The target, an archaeal VapC9 PIN-like domain-containing protein: MAAHRIRDSKVKEPLKVFLDTNFLMIPSQFNVDIFSELDRLLHVSYELFVLKGVRSELETLSVKGDLKTRRAARIGLALSKDLPVLDAFGSDADDEIAVRSGKDTVVCTNDSALRKRVLSRGGKAVFLRQKRYLELEGGVLGLS

The starting design, a 64-residue minibinder: NKAKLAAKHEKRMPEIHKQIQKLFTKQIEAYLNESPAAKKIGAELEALRGQFDETLAKYLKLLQ

Predicted starting complex, target first:
């Protein structure tokens, strides 16, 4: 899976898109291609990132969860294996995501508390709607 | 005519997106079944994603 999407050469810095643990399990759980949905939603250049804590959590779930959870985590690891991994500087991945949030940040999460924190810092959120598609909140992206 | 060309790309992108979604479903099924088809499907997906990116880039350039 390629990490970069080039949309407009005039944009100086691409959006930083962070994928949380549960978001990477969506493809297996709900049969939704989160990557093609991001391509549909984001019409500006962007780069996908995964925090080290998210990868570690998926690794744990891939061996300790029930059968469905283990499979979803293994698929999430496989789909994200070539994405850049960023070190967390705090003890909590949600806190690290929130601290990193700004106007050039998009956070992919179904956690409403994290979504609200991201929005309050001027960031944007992508979440799963109706178990079928992704929706963007926090502004108009790729439409300008 | 820029407007006609932009409309062509704008119509083409949802068509490619739909093809990607169908093939992605097959890739997930191949992973779940531990099928060697997952590698071949992955290559086909990369090609389709490349077509989508190229079409989108052409569309955005025409809007400049």

The binder's first helix lies against a largely nonpolar target patch that includes P27, I75 and L79, while its second faces charged target residues such as R7, D33 and D39. All structures and outcomes here are computed predictions, plausible but untested by experiment.

## Round 1: Y31L

Problem: Binder Y31 rests against target I75 and A78. What does a smaller, nonaromatic leucine do here?

Solution: The variant is predicted to bind more tightly, and Y31L is kept. L31 touches target I75 and L79, suggesting that leucine fits this nonpolar patch better.

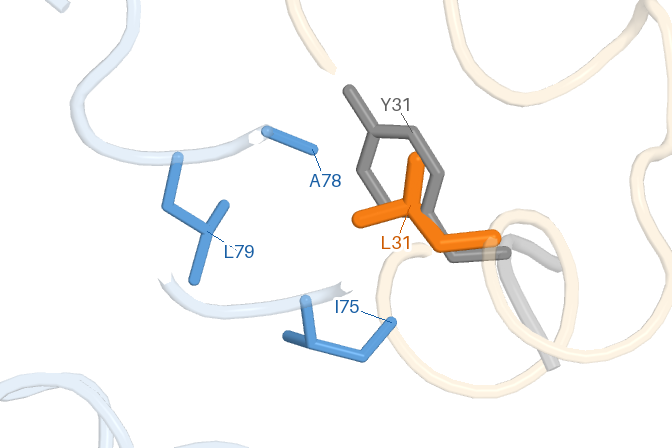
Y31L, with the old side chain gray, the new one orange, and target I75, A78 and L79 blue. Only one of the repeated predictions is pictured each time, with dashes for its possible hydrogen bonds; a bond that most other predictions lack is treated as absent in the text.

## Round 2: R49I

Problem: Binder R49 forms a salt bridge with target D33 and touches M1 and F35. Can isoleucine take its place?

Solution: The modelled interaction gets far weaker, so R49 stays. No reliable binding arrangement emerges, perhaps because isoleucine cannot pair with the aspartate.

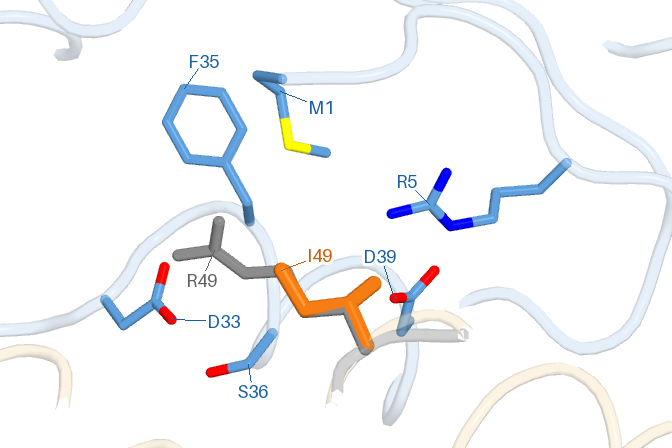
R49I overlaid on the earlier pose, near target M1, D33 and F35.

## Round 3: H17N and I28N

Problem: Binder H17 touches target S36 and hydrogen-bonds to E37, while binder I28 meets target P27. What if both become asparagine?

Solution: The calculation strongly disfavors the pair, and neither is kept. The binder's placement becomes uncertain. Lost nonpolar contact is a plausible cause, but the two mutations cannot be judged separately.

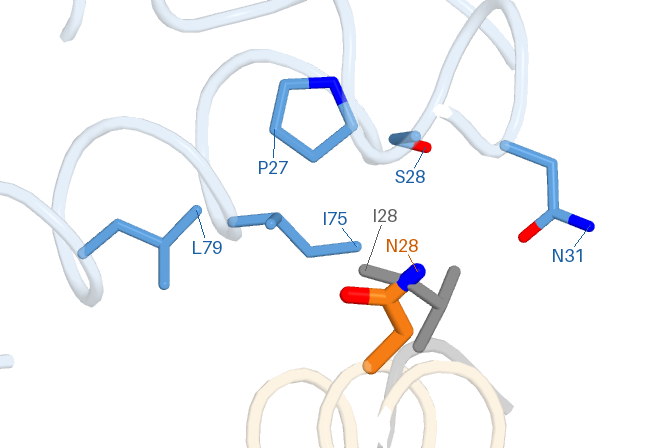
I28N beside target P27, I75 and L79.

## Round 4: L32R

Problem: Binder L32 lies against target R71 and I75. How does arginine fare there?

Solution: Predicted binding is much weaker, and the mutation is dropped. The model cannot place the binder with confidence; repulsion from target R71 may be responsible.

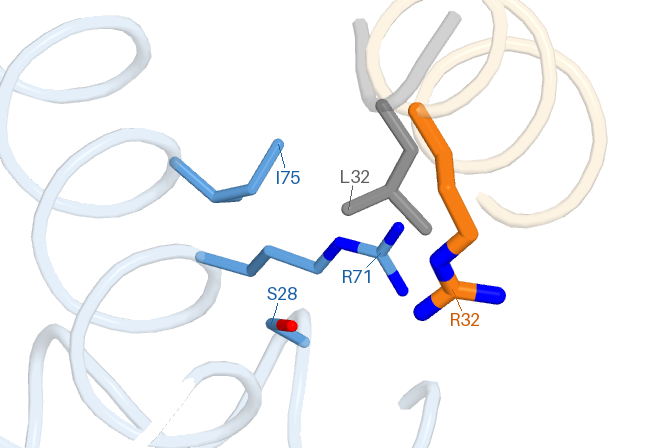
L32R overlaid on the earlier pose, near target S28, R71 and I75.

## Round 5: T25L

Problem: Binder T25 touches target N31 and hydrogen-bonds to it. What follows from a leucine, which has no hydroxyl?

Solution: The modelled interaction is essentially unchanged, and T25 stays. L25 still touches target N31 without the hydrogen bond, while binder E46 gains a salt bridge to target R5. The bond may matter little, or its loss may be offset.

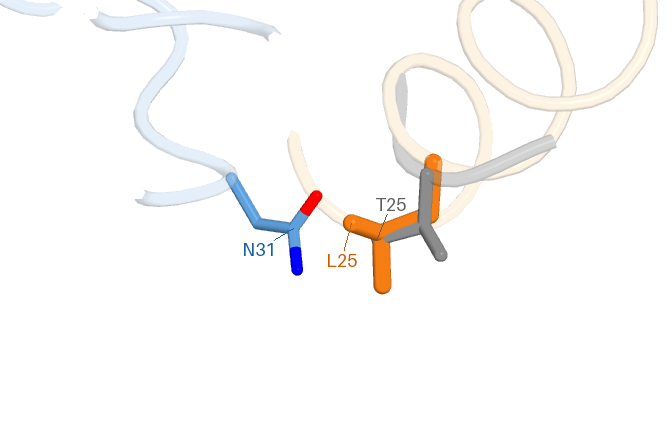
T25L beside target N31.

## Round 6: L56K

Problem: Binder L56 contacts target R7 and H43. What happens when it becomes lysine?

Solution: This variant is predicted to bind more weakly and is set aside. K56 hydrogen-bonds to the backbone of target L42 but gives up leucine's contacts. Binder R49 also loses target M1, and binder D53 its salt bridge to target R7. These losses probably outweigh the new bond.

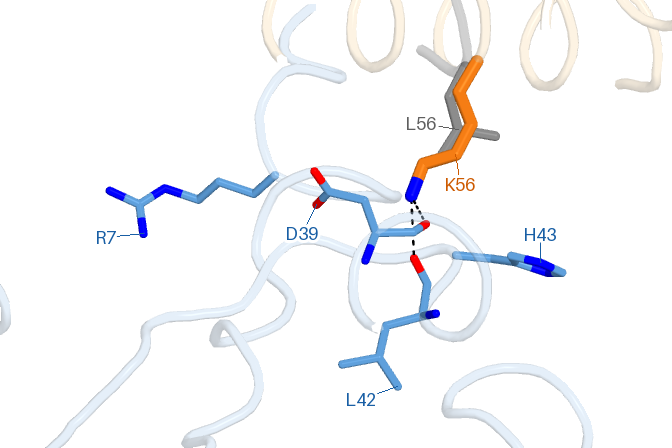
L56K with target R7, L42 and H43.

## Round 7: L32I

Problem: Binder L32 touches target R71 and I75. Does its isomer, isoleucine, behave differently?

Solution: Predicted binding stays about level, so leucine remains. I32 touches only target R71, which suggests that this position's contact with I75 contributes little.

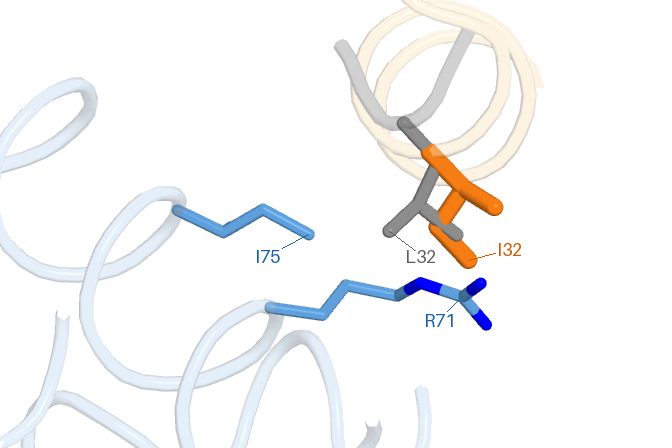
L32I with target R71 and I75.

## Round 8: H17M

Problem: Binder H17 sits against target S36 and hydrogen-bonds to E37. What does a flexible, nonpolar methionine change?

Solution: The modelled interaction gets much stronger, and H17M joins Y31L in the best design so far. M17 gives up the hydrogen bond but lies against target S36 and R40, while binder Q21 gains a hydrogen bond to the backbone of target N31. Methionine probably exploits the hydrocarbon stretch that even a charged arginine offers.

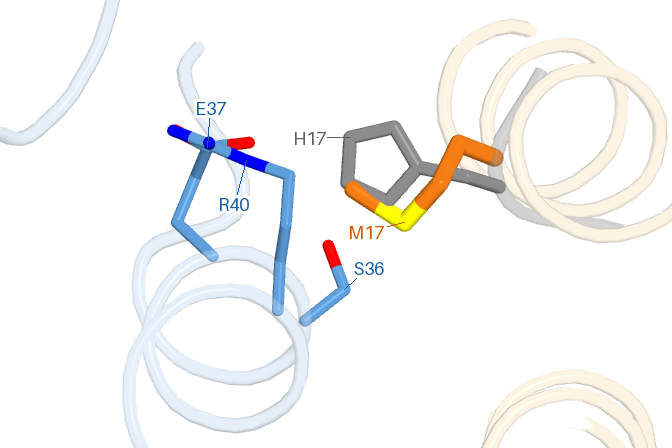
H17M with target S36, E37 and R40.

## Round 9: E46V

Problem: Binder E46 now touches target M1 and hydrogen-bonds to the backbone of A2. How does valine compare?

Solution: It is heavily disfavored by the calculation, and E46 stays. V46 makes no lasting target contact, although binder D53 gains packing against target R7. Valine's side chain cannot hydrogen-bond and is probably too short to reach the target's N-terminus.

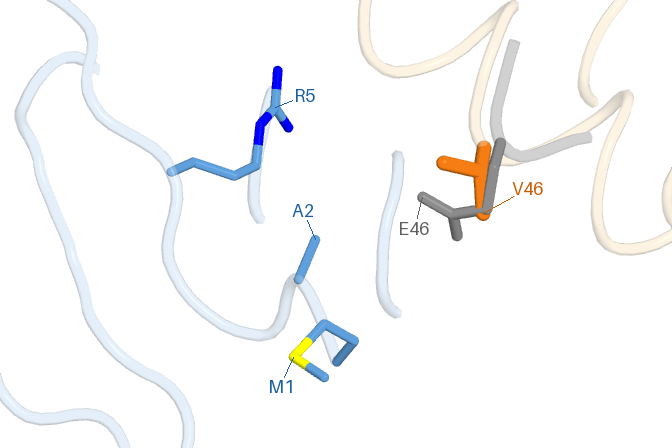
E46V with target M1, A2 and R5.

## Round 10: F52W and L56M

Problem: Binder F52 meets target D39 and R40, and binder L56 meets target R7 and H43. What do tryptophan and methionine do together?

Solution: The modelled interaction weakens, and both are dropped. W52 keeps the same partners, M56 retains only target H43, and binder M17 loses target R40. The larger ring may disturb nearby packing, though either mutation could be responsible.

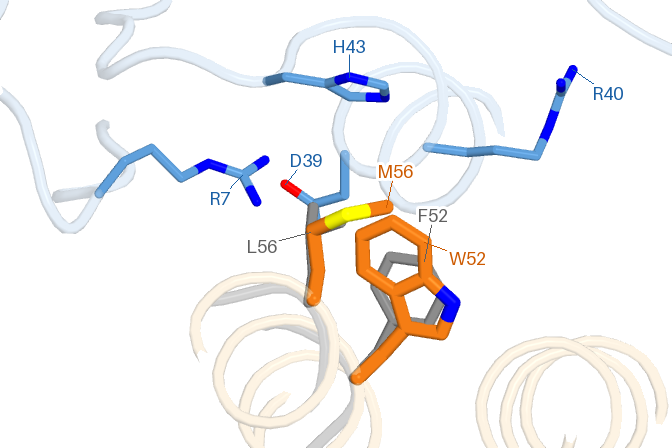
F52W and L56M with target R7, D39, R40 and H43.

## Round 11: E34D

Problem: E34, in a binder loop, forms a salt bridge with target R74. Does shortening it to aspartate matter?

Solution: The calculation has no clear preference, so E34 remains. D34 only grazes target R74, but the backbone of binder L32 gains a hydrogen bond to that arginine, possibly compensating.

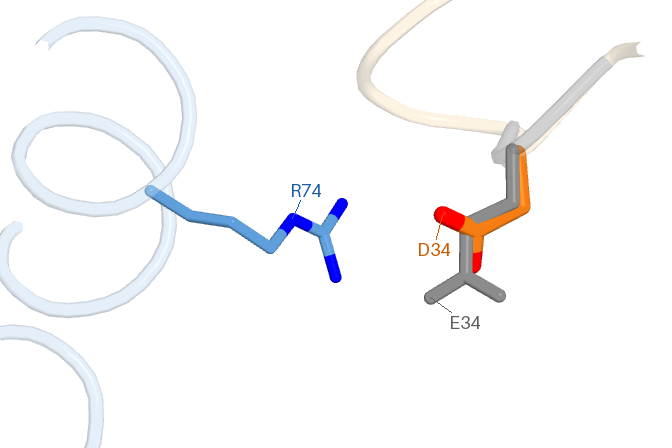
E34D beside target R74.

## Round 12: L60Y

Problem: Binder L60 leans on target H43. How does tyrosine suit this spot?

Solution: The design is predicted to bind more weakly, so L60 stays. Y60 still touches target H43, but binder M17 loses target R40. The bulky ring may shift how the binder sits.

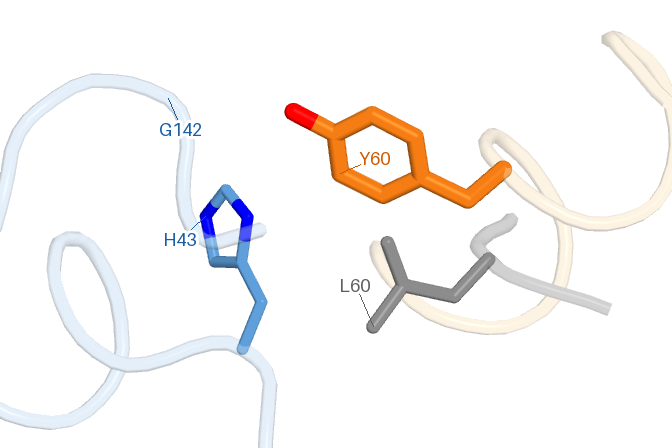
L60Y with target H43 and G142.

## Round 13: M17K

Problem: Binder M17 contacts target S36 and R40, with E37 nearby. What does lysine's positive charge bring?

Solution: Lysine is disfavored by the calculation, and methionine is retained. K17 hydrogen-bonds to target S36 and forms a salt bridge with E37, but sits close to positive R40. Repulsion and lost packing likely outweigh those gains.

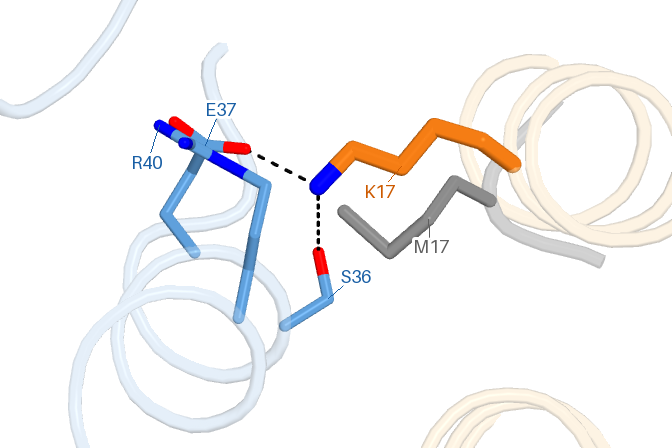
M17K with target S36, E37 and R40.

## Round 14: R49Q

Problem: Binder R49 pairs with target D33 and touches M1 and F35. Can polar but neutral glutamine serve?

Solution: Far weaker binding is predicted, and R49 stays. As with isoleucine, no dependable complex emerges, suggesting that this position needs arginine's charge, reach or both.

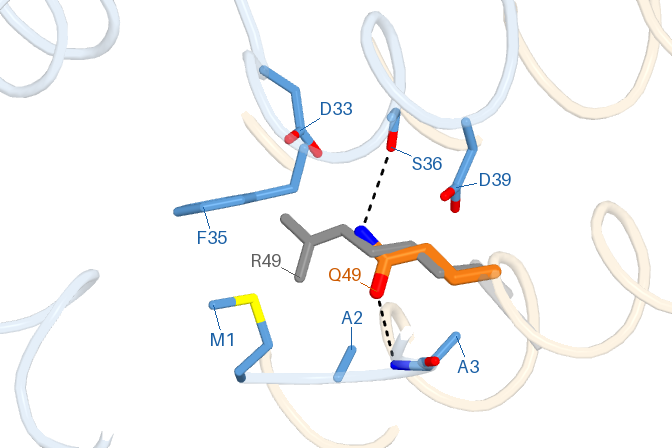
R49Q near target M1, D33 and F35.

## Round 15: I20M and L60F

Problem: Binder I20 touches target S36, and binder L60 touches target H43. What comes of methionine and phenylalanine at these positions?

Solution: The modelled interaction gets much weaker, and neither is kept. Both retain their partners, but contacts shift elsewhere: binder Q21 and F24 lose target N31, and binder E46 trades target M1 for a salt bridge with R5, whose charge now lies near binder R49. A ring at position 60 may again unsettle the fit, though I20M could contribute.

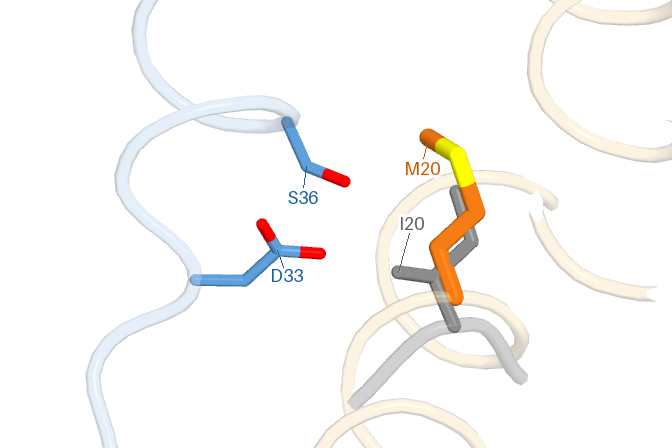
I20M with target D33 and S36.

## Round 16: L32E and D53V

Problem: Binder L32 touches target R71 and I75. Binder D53 touches target R5 and forms a salt bridge with R7, but lies near negative D39. What if position 32 gains an acid while 53 trades one for valine?

Solution: The pair is favored by the calculation, and both are kept. E32 retains leucine's partners, and V53 rests against target D39. Binder I28 gains target I75 and binder R49 gains target S36, while binder E46 loses target M1. Relieving repulsion at D39 and placing an acid near R71 may both help, but neither mutation is tested alone.

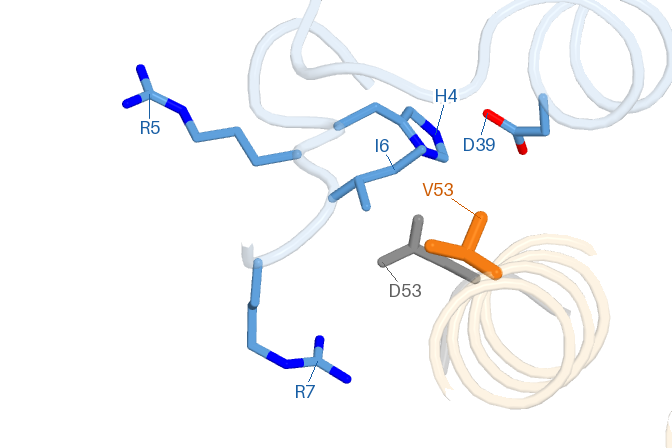
D53V with target R5, R7 and D39.

## What this target wants

The best design overall carries H17M, Y31L, L32E and D53V, and is predicted to bind far more tightly than the start: NKAKLAAKHEKRMPEIMKQIQKLFTKQIEALENESPAAKKIGAELEALRGQFVETLAKYLKLLQ

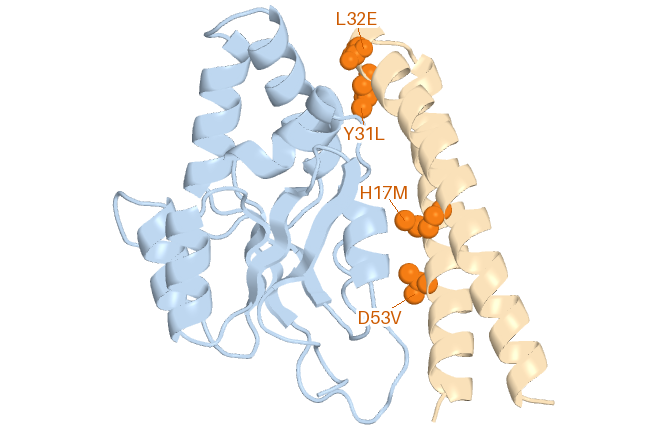
The final complex, with the target pale blue, the binder pale orange, and side chains that differ from the start as orange spheres.

On the binder's first helix, the predictions favor nonpolar side chains: methionine at 17 against target S36 and R40, and leucine at 31 against target I75 and L79. Binder F24 and I28 cover target P27, while binder Q21 and T25 hydrogen-bond to target N31.

On the second helix, they favor arginine at 49 opposite target D33, and leucine over a ring at 60. Binder F52 and V53 cover target D39, with the valine favored in combination with glutamate at 32. Glutamate is preferred to valine at 46, although its contacts vary between designs.

The predictions argue against positive charge at binder positions 17, 32 and 56, each near a target arginine, and against adding a hydrogen bond or salt bridge at the cost of good packing.